The target is a non-canonical purine NTP pyrophosphatase of the RdgB/HAM1 family, from Nitrospina sp.; the sequence may be one domain of it.

Target sequence: MLDQFKFVTGNPNKAREVGEILNLPIDFVQVADLFEVQSPDLDVVVRHKAQQAYESLQYPVMVEDSGLLFHAWNGLPGALVKWFEESVGCEGMLKMMEGFVERGATAMCYFAVYDGCNMKIARGQVRGTLSNRMRGKNGFGWDVIFIPEGHEKTYGELSSKDKNTISHRRRALEELKLILK

Starting binder, a nanobody numbered straight along its chain: DVQLVESGGGLVQAGGSLRLSCAASGFTFSKSFMYWGRQAPGKGREWVSGITLSGGYKAYASSVKGRFTISRDNAKNTLYLQMNNLKPEDTALYYCVKSDVFVGRITFDDSFPDYWGQGTQVTVSS

In silico complex, binder last:
Amino acid sequence: MLDQFKFVTGNPNKAREVGEILNLPIDFVQVADLFEVQSPDLDVVVRHKAQQAYESLQYPVMVEDSGLLFHAWNGLPGALVKWFEESVGCEGMLKMMEGFVERGATAMCYFAVYDGCNMKIARGQVRGTLSNRMRGKNGFGWDVIFIPEGHEKTYGELSSKDKNTISHRRRALEELKLILK
Amino acid sequence: DVQLVESGGGLVQAGGSLRLSCAASGFTFSKSFMYWGRQAPGKGREWVSGITLSGGYKAYASSVKGRFTISRDNAKNTLYLQMNNLKPEDTALYYCVKSDVFVGRITFDDSFPDYWGQGTQVTVSS
């Protein structure tokens, strides 16, 4: 199913998690100097990324974009969360949230597949809350500050197996399987 | 012009070690994915190892994993391959390779353009 696409991602952790979720070896491809759109909107980012990856490789691609939406910030940082991670880190994001009572957040994952003619988008999301401090040593990125609904632990405190049964990425992959049928 | 100049090859007994170097010029080294490839006598080319732009991710063929270590020094525009516990099967012409595409698993894939150096010979005697 996914073997007809090159999974283009700058983050090997995303390929690893896809492979764990599907219980299949999943390869990834990186392209040097791939242009990326800057937007909080995952739909905008993932569509542009798929177009750019296809134009660069001239081969069917799959791409992924993930975001973390703070409800108190009306959905920011969204897809821009990587900039916040790189600039202020997870600790900095939590400090910026100290002035807000609302701590709800949504983790989102979008996949796009594009063969040069047809683009299909699959989406997954998990509602949750921001933790008060960084917790856990598993996963990657903002996993240490996101507590999925129905859990007391952050993604970073969950084992990979437990995260992968409930994550936004799993939900996006489940939709992707239906779309590719 | 892109130039990739390999060095450090030679004759070594089985179980020995060698360190290959590749001096790169004519392009922005830190913006290029780098690989080592090899070709044994009478066989096709195979990928040995690859490394991402910063060196943050390294990939190895199953036949060399645990024995070979790839590294890069972006300040010196140099790619390295530390080869330990060498076997006669490692005898080959070893190539430095530049590419704009990185494949996370090491499989031969000539679908994407890349540039290969002239190679340095490694011969492992039993």

Nothing here is measured: the structures and the verdicts on binding alike are a model's computed predictions.

## F to A at position 102

Is the variant with F to A at position 102, in CDR3, predicted to strengthen or weaken binding to the target?

Predicted to weaken it, by a wide margin, so the starting design remains the running best. There, the binder's F102 rests against the target's F28 and shares a backbone-to-backbone hydrogen bond with Q30. With A102 the model finds no placement it trusts. Alanine is probably too small to replace the ring's apolar contact.

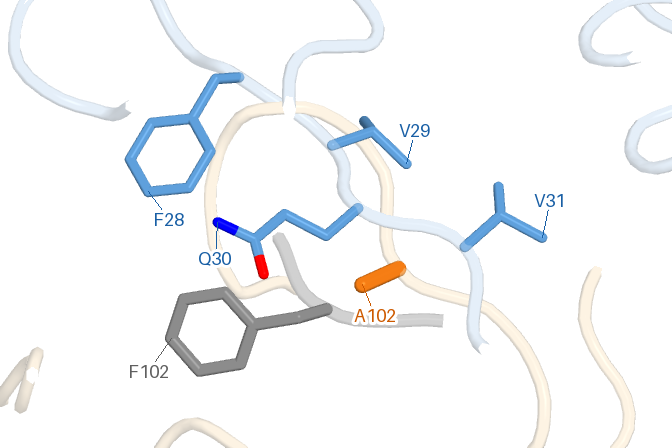
F to A at position 102, laid onto the earlier design's pose, with the old side chain in gray, the new one in orange and the target's F28, V29, Q30 and V31 in blue. Only one of the repeated predictions is pictured each time, with dashes for its possible hydrogen bonds; the text counts only contacts that most of the models share.

## I to G at position 106

State how the mutation I to G at position 106, in CDR3, alters the interaction between the binder and the target.

The interaction is enhanced, the model predicts, and the mutation is carried forward. Neither I106 nor G106 has a lasting contact with the target, so the change shows up nearby: the binder's R105 gains a salt bridge with D27, while V101 loses its contact with L57. The new pairing of opposite charges may help, but the contacts don't settle the cause.

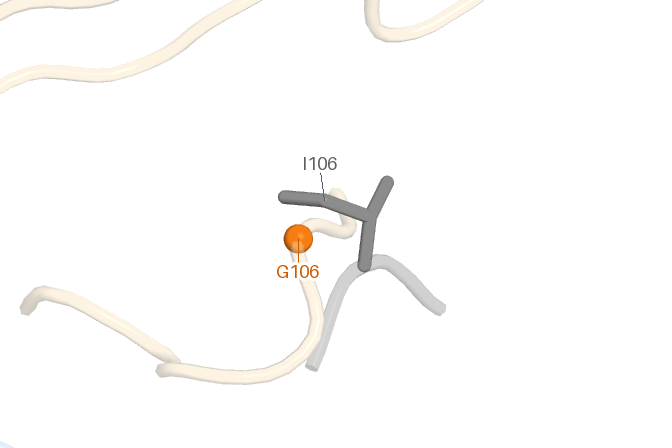
I to G at position 106, where no target residue is close enough to be drawn.

## V to I at position 101 and T to G at position 107

After V to I at position 101 and T to G at position 107, both in CDR3, does the binder bind the target more or less avidly?

More avidly, it seems from the prediction, and both mutations join the running best. V101 only grazes the target's V29, Q30 and L57, whereas I101 sits firmly against V29. Position 107 has no steady contact before or after. R105 gives up its salt bridge with D27, and its side chain hydrogen-bonds to the backbone of P25 instead. Isoleucine's larger apolar side chain plausibly suits V29, but this step cannot divide the gain between the two mutations.

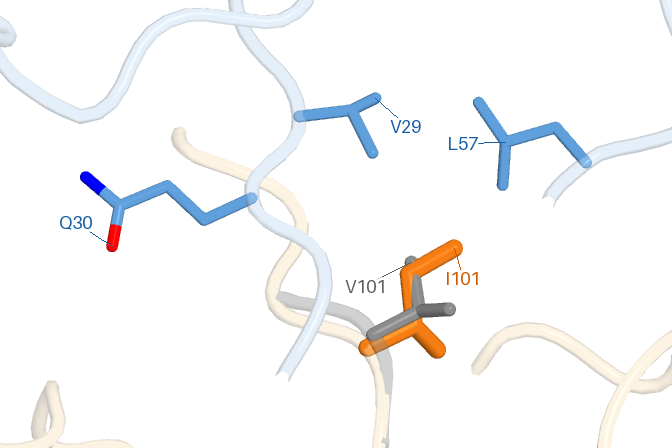
V to I at position 101, with the target's V29, Q30 and L57.

## F to N at position 33 and F to S at position 102

Is the variant with F to N at position 33, in CDR1, and F to S at position 102 predicted to strengthen or weaken binding to the target?

Predicted to weaken it greatly; the running best is unchanged. In that design F33 lies against the target's Q30, V31 and A32, and F102 covers F28 and pairs with Q30 through the backbone. The model has no reliable pose for the double variant. Two small polar side chains probably make poor substitutes for two apolar rings, though the step cannot say which loss matters more.

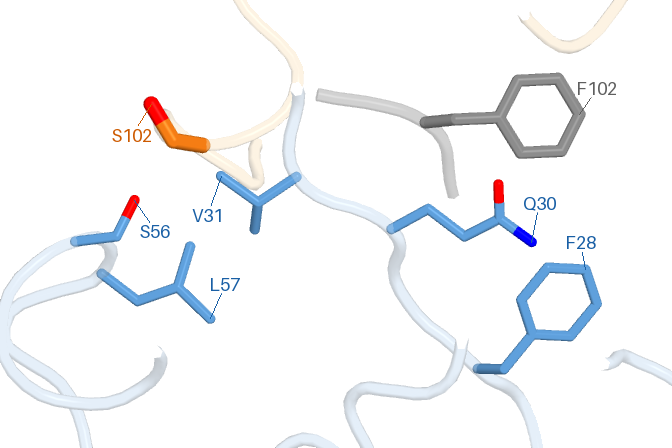
F to S at position 102, laid onto the earlier design's pose, with the target's F28, Q30, V31, S56 and L57.

## F to Y at position 102

State how the mutation F to Y at position 102 alters the interaction between the binder and the target.

The interaction is much diminished, according to the prediction, and the mutation is dropped. Tyrosine keeps an aromatic ring, yet the model cannot confidently place Y102 where F102 meets the target's F28 and Q30. The added polar hydroxyl may be what this spot tolerates badly, but with no dependable pose that stays a guess.

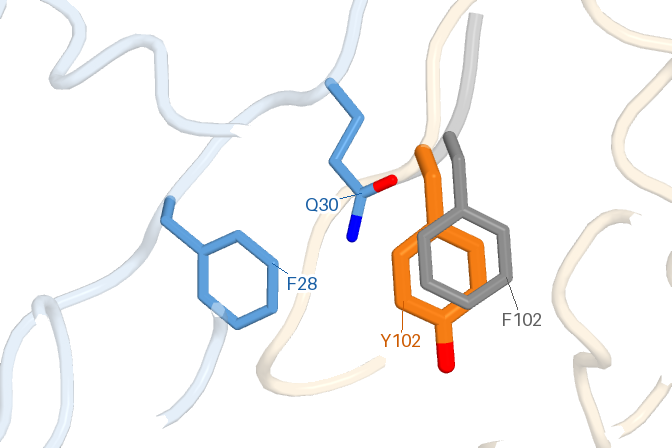
F to Y at position 102, with the target's F28 and Q30.

## F to T at position 33

After F to T at position 33, does the binder bind the target more or less avidly?

Far less avidly, it seems from the prediction, so the running best keeps F33. That ring covers the target's Q30, V31 and A32, and with T33 no trustworthy pose emerges. Threonine is smaller and partly polar, so it likely offers too little apolar surface here.

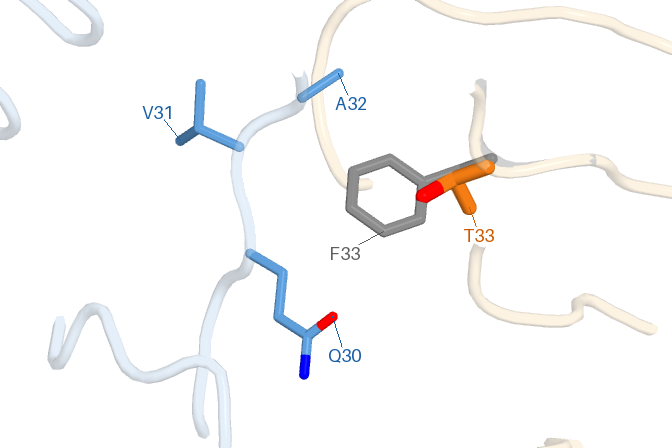
F to T at position 33, laid onto the earlier design's pose, with the target's Q30, V31 and A32.

## F to L at position 112

Is the variant with F to L at position 112, in CDR3, predicted to strengthen or weaken binding to the target?

Predicted to strengthen it, and L112 enters the running best. F112 leans on the target's L57; L112 makes only light contact with V31 and S56. Meanwhile the binder's neighboring S111 gains a hydrogen bond to K6. That polar contact may make up for the lost ring, though the contacts alone don't prove it.

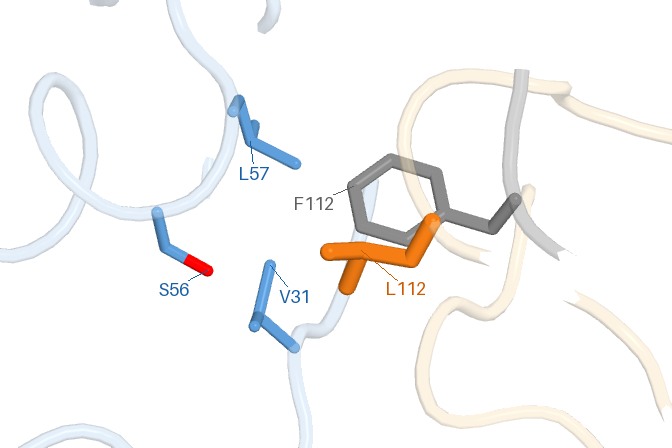
F to L at position 112, with the target's V31, S56 and L57.

## L to H at position 112

State how the mutation L to H at position 112 alters the interaction between the binder and the target.

It leaves the predicted interaction about as it was, so the running best keeps L112. The polar H112 hydrogen-bonds to S56, including its backbone, and S111 now touches L57. In exchange, D100 loses its contact with A32, and I101 moves from V29 to V31. The new hydrogen bonds are perhaps offset by these losses.

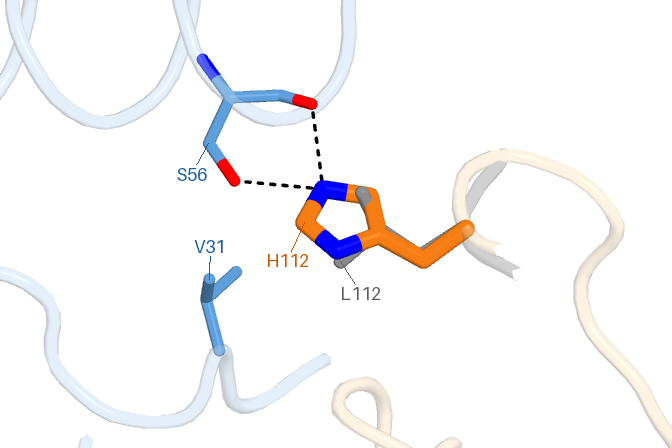
L to H at position 112, with the target's V31 and S56.

## F to L at position 102 and D to L at position 109

After F to L at position 102 and D to L at position 109, both in CDR3, does the binder bind the target more or less avidly?

Far less avidly, it seems from the prediction, and neither mutation is kept. In the running best F102 holds its place by F28 and Q30, while D109 forms a salt bridge with the target's K6. The model offers no credible pose for the pair. Leucine has no charge with which to answer K6, but the two changes came together, so the blame cannot be divided.

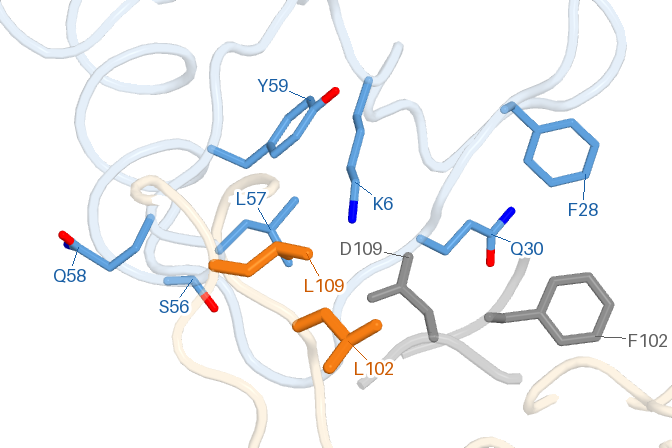
F to L at position 102 and D to L at position 109, laid onto the earlier design's pose, with the target's K6, F28, Q30, S56, L57, Q58 and Y59.

## D to Y at position 100 and S to G at position 111

Is the variant with D to Y at position 100 and S to G at position 111, both in CDR3, predicted to strengthen or weaken binding to the target?

Predicted to weaken it severely; the running best stands. Y100 keeps the backbone-to-backbone hydrogen bond with the target's A32 but loses D100's side-chain contact there. G111 loses the hydrogen bond to K6, as glycine has no side chain to offer, and I101 comes away from V29. Which mutation does more harm remains open.

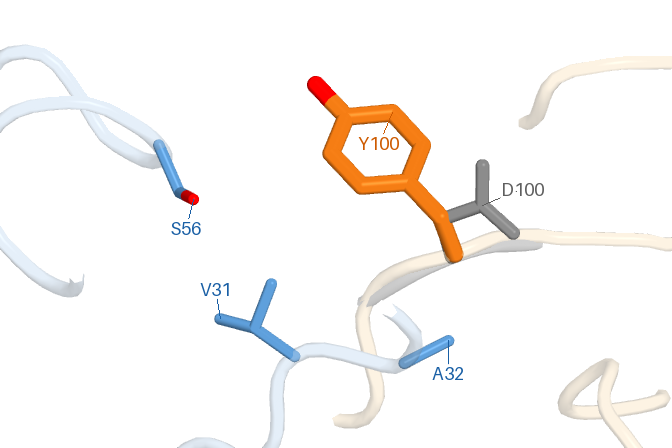
D to Y at position 100, with the target's V31, A32 and S56.

## F to N at position 102

State how the mutation F to N at position 102 alters the interaction between the binder and the target.

The interaction is strongly diminished, the model predicts, and F102 stays. Its ring sits against the target's F28, and asparagine, polar and without a ring, is probably a poor partner for that apolar surface. No pose of N102 is dependable enough to show new contacts.

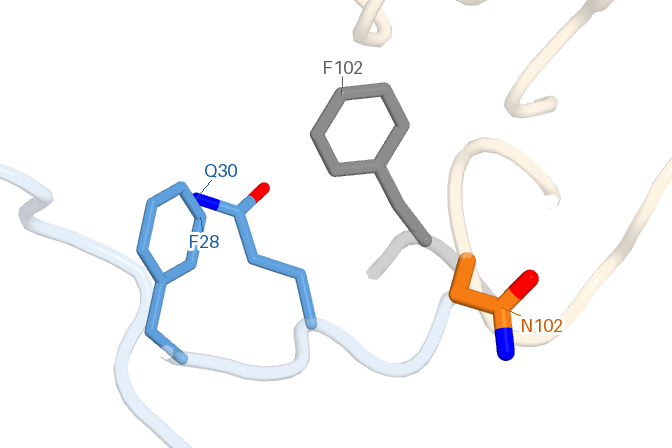
F to N at position 102, laid onto the earlier design's pose, with the target's F28 and Q30.

## F to R at position 102

After F to R at position 102, does the binder bind the target more or less avidly?

Much less avidly, it seems from the prediction, and the running best is untouched. Arginine is long enough to reach across a surface, but it brings a positive charge to the place where F102 meets F28. That charge likely suits an apolar neighbor badly, and the model is unsure where the variant sits.

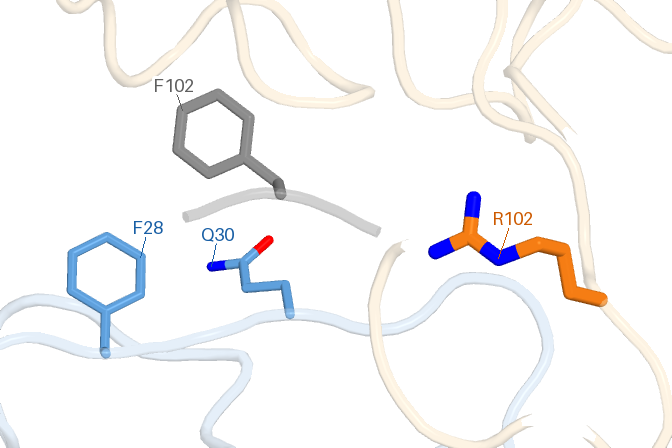
F to R at position 102, laid onto the earlier design's pose, with the target's F28 and Q30.

## F to S at position 33

Is the variant with F to S at position 33 predicted to strengthen or weaken binding to the target?

Predicted to weaken it by a large margin, so F33 is retained. Serine is small and polar, and it probably cannot replace the broad apolar contact with the target's Q30, V31 and A32. Again, the model commits to no pose.

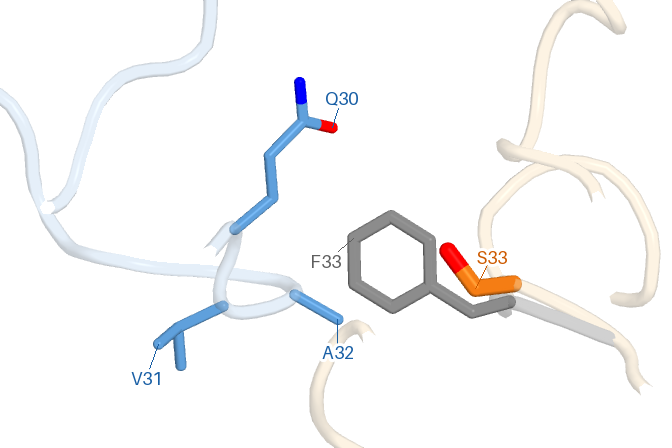
F to S at position 33, laid onto the earlier design's pose, with the target's Q30, V31 and A32.

## F to D at position 102

State how the mutation F to D at position 102 alters the interaction between the binder and the target.

The interaction is greatly diminished, by the model's prediction, and the mutation goes no further. Aspartate puts a negative charge where the running best sets an apolar ring against the target's F28, which is likely unfavorable. The predicted pose is too uncertain to read contacts from.

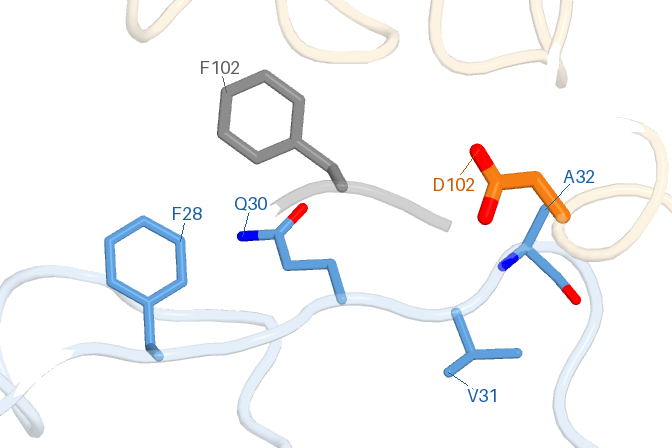
F to D at position 102, laid onto the earlier design's pose, with the target's F28, Q30, V31 and A32.

## Y to G at position 57

After Y to G at position 57, in CDR2, does the binder bind the target more or less avidly?

Far less avidly, it seems from the prediction, and Y57 stays in the running best. Its ring touches the target's P12 and F28; G57 has no side chain and no lasting contact. F102 picks up a contact with Q30, but I101 loses V29. The missing aromatic surface probably accounts for much of the drop.

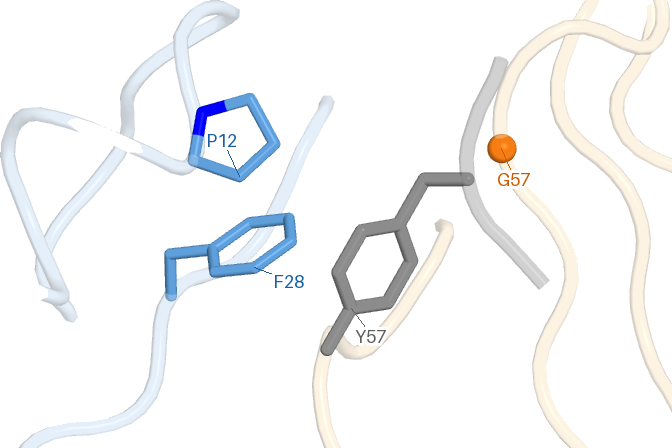
Y to G at position 57, with the target's P12 and F28.

## Y to H at position 57 and R to K at position 105

Is the variant with Y to H at position 57 and R to K at position 105, in CDR3, predicted to strengthen or weaken binding to the target?

Predicted to weaken it, plainly though not drastically, and neither mutation is adopted. H57 still meets the target's F28 but loses P12. K105 keeps R105's contact and backbone hydrogen bond with D27. Nearby, G104 loses its own backbone hydrogen bond to D27 and I101 leaves V29, while S111 gains L57. Histidine's smaller ring may cover less surface, but the two mutations cannot be separated.

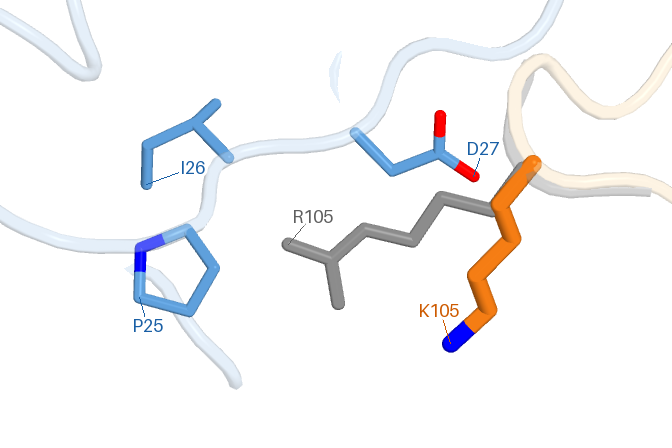
R to K at position 105, with the target's P25, I26 and D27.

## The overall best

The best design overall is the one carrying I101, G106, G107 and L112. It is predicted to bind far better than the start, through a confidently modelled interface.

Final binder sequence: DVQLVESGGGLVQAGGSLRLSCAASGFTFSKSFMYWGRQAPGKGREWVSGITLSGGYKAYASSVKGRFTISRDNAKNTLYLQMNNLKPEDTALYYCVKSDIFVGRGGFDDSLPDYWGQGTQVTVSS

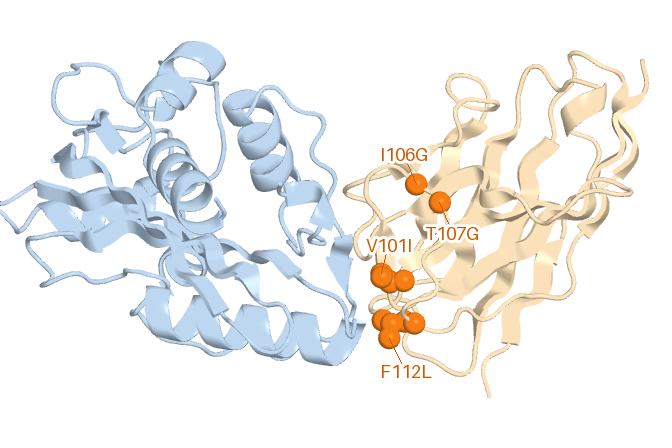
The whole final complex, with the target in pale blue, the binder in pale orange and the side chains that differ from the start as orange spheres.

## What this target wants from a binder

The predictions favor apolar aromatic side chains at the center. Position 102 wants phenylalanine against the target's F28: every replacement tried there, small, polar, charged or even tyrosine, came with a large predicted loss, although serine and leucine were tried only alongside other mutations. Position 33 also favors phenylalanine, over Q30, V31 and A32; small polar residues are best avoided. Position 57 favors tyrosine against P12 and F28. Glycine fares badly there, and histidine did worse in a paired step.

Around that core, isoleucine at 101 suits V29, though its benefit was never separated from that of G107. Position 106 favors glycine over isoleucine. Position 112 is more forgiving: leucine is preferred to phenylalanine, and histidine does about as well as leucine.

At the edge, D109 and S111 engage K6, R105 and G104 engage D27, and D100 engages A32. Keeping them looks prudent, but changes at 100, 105, 109 and 111 were tested only in pairs, and G104 was never changed, so their separate worth remains uncertain.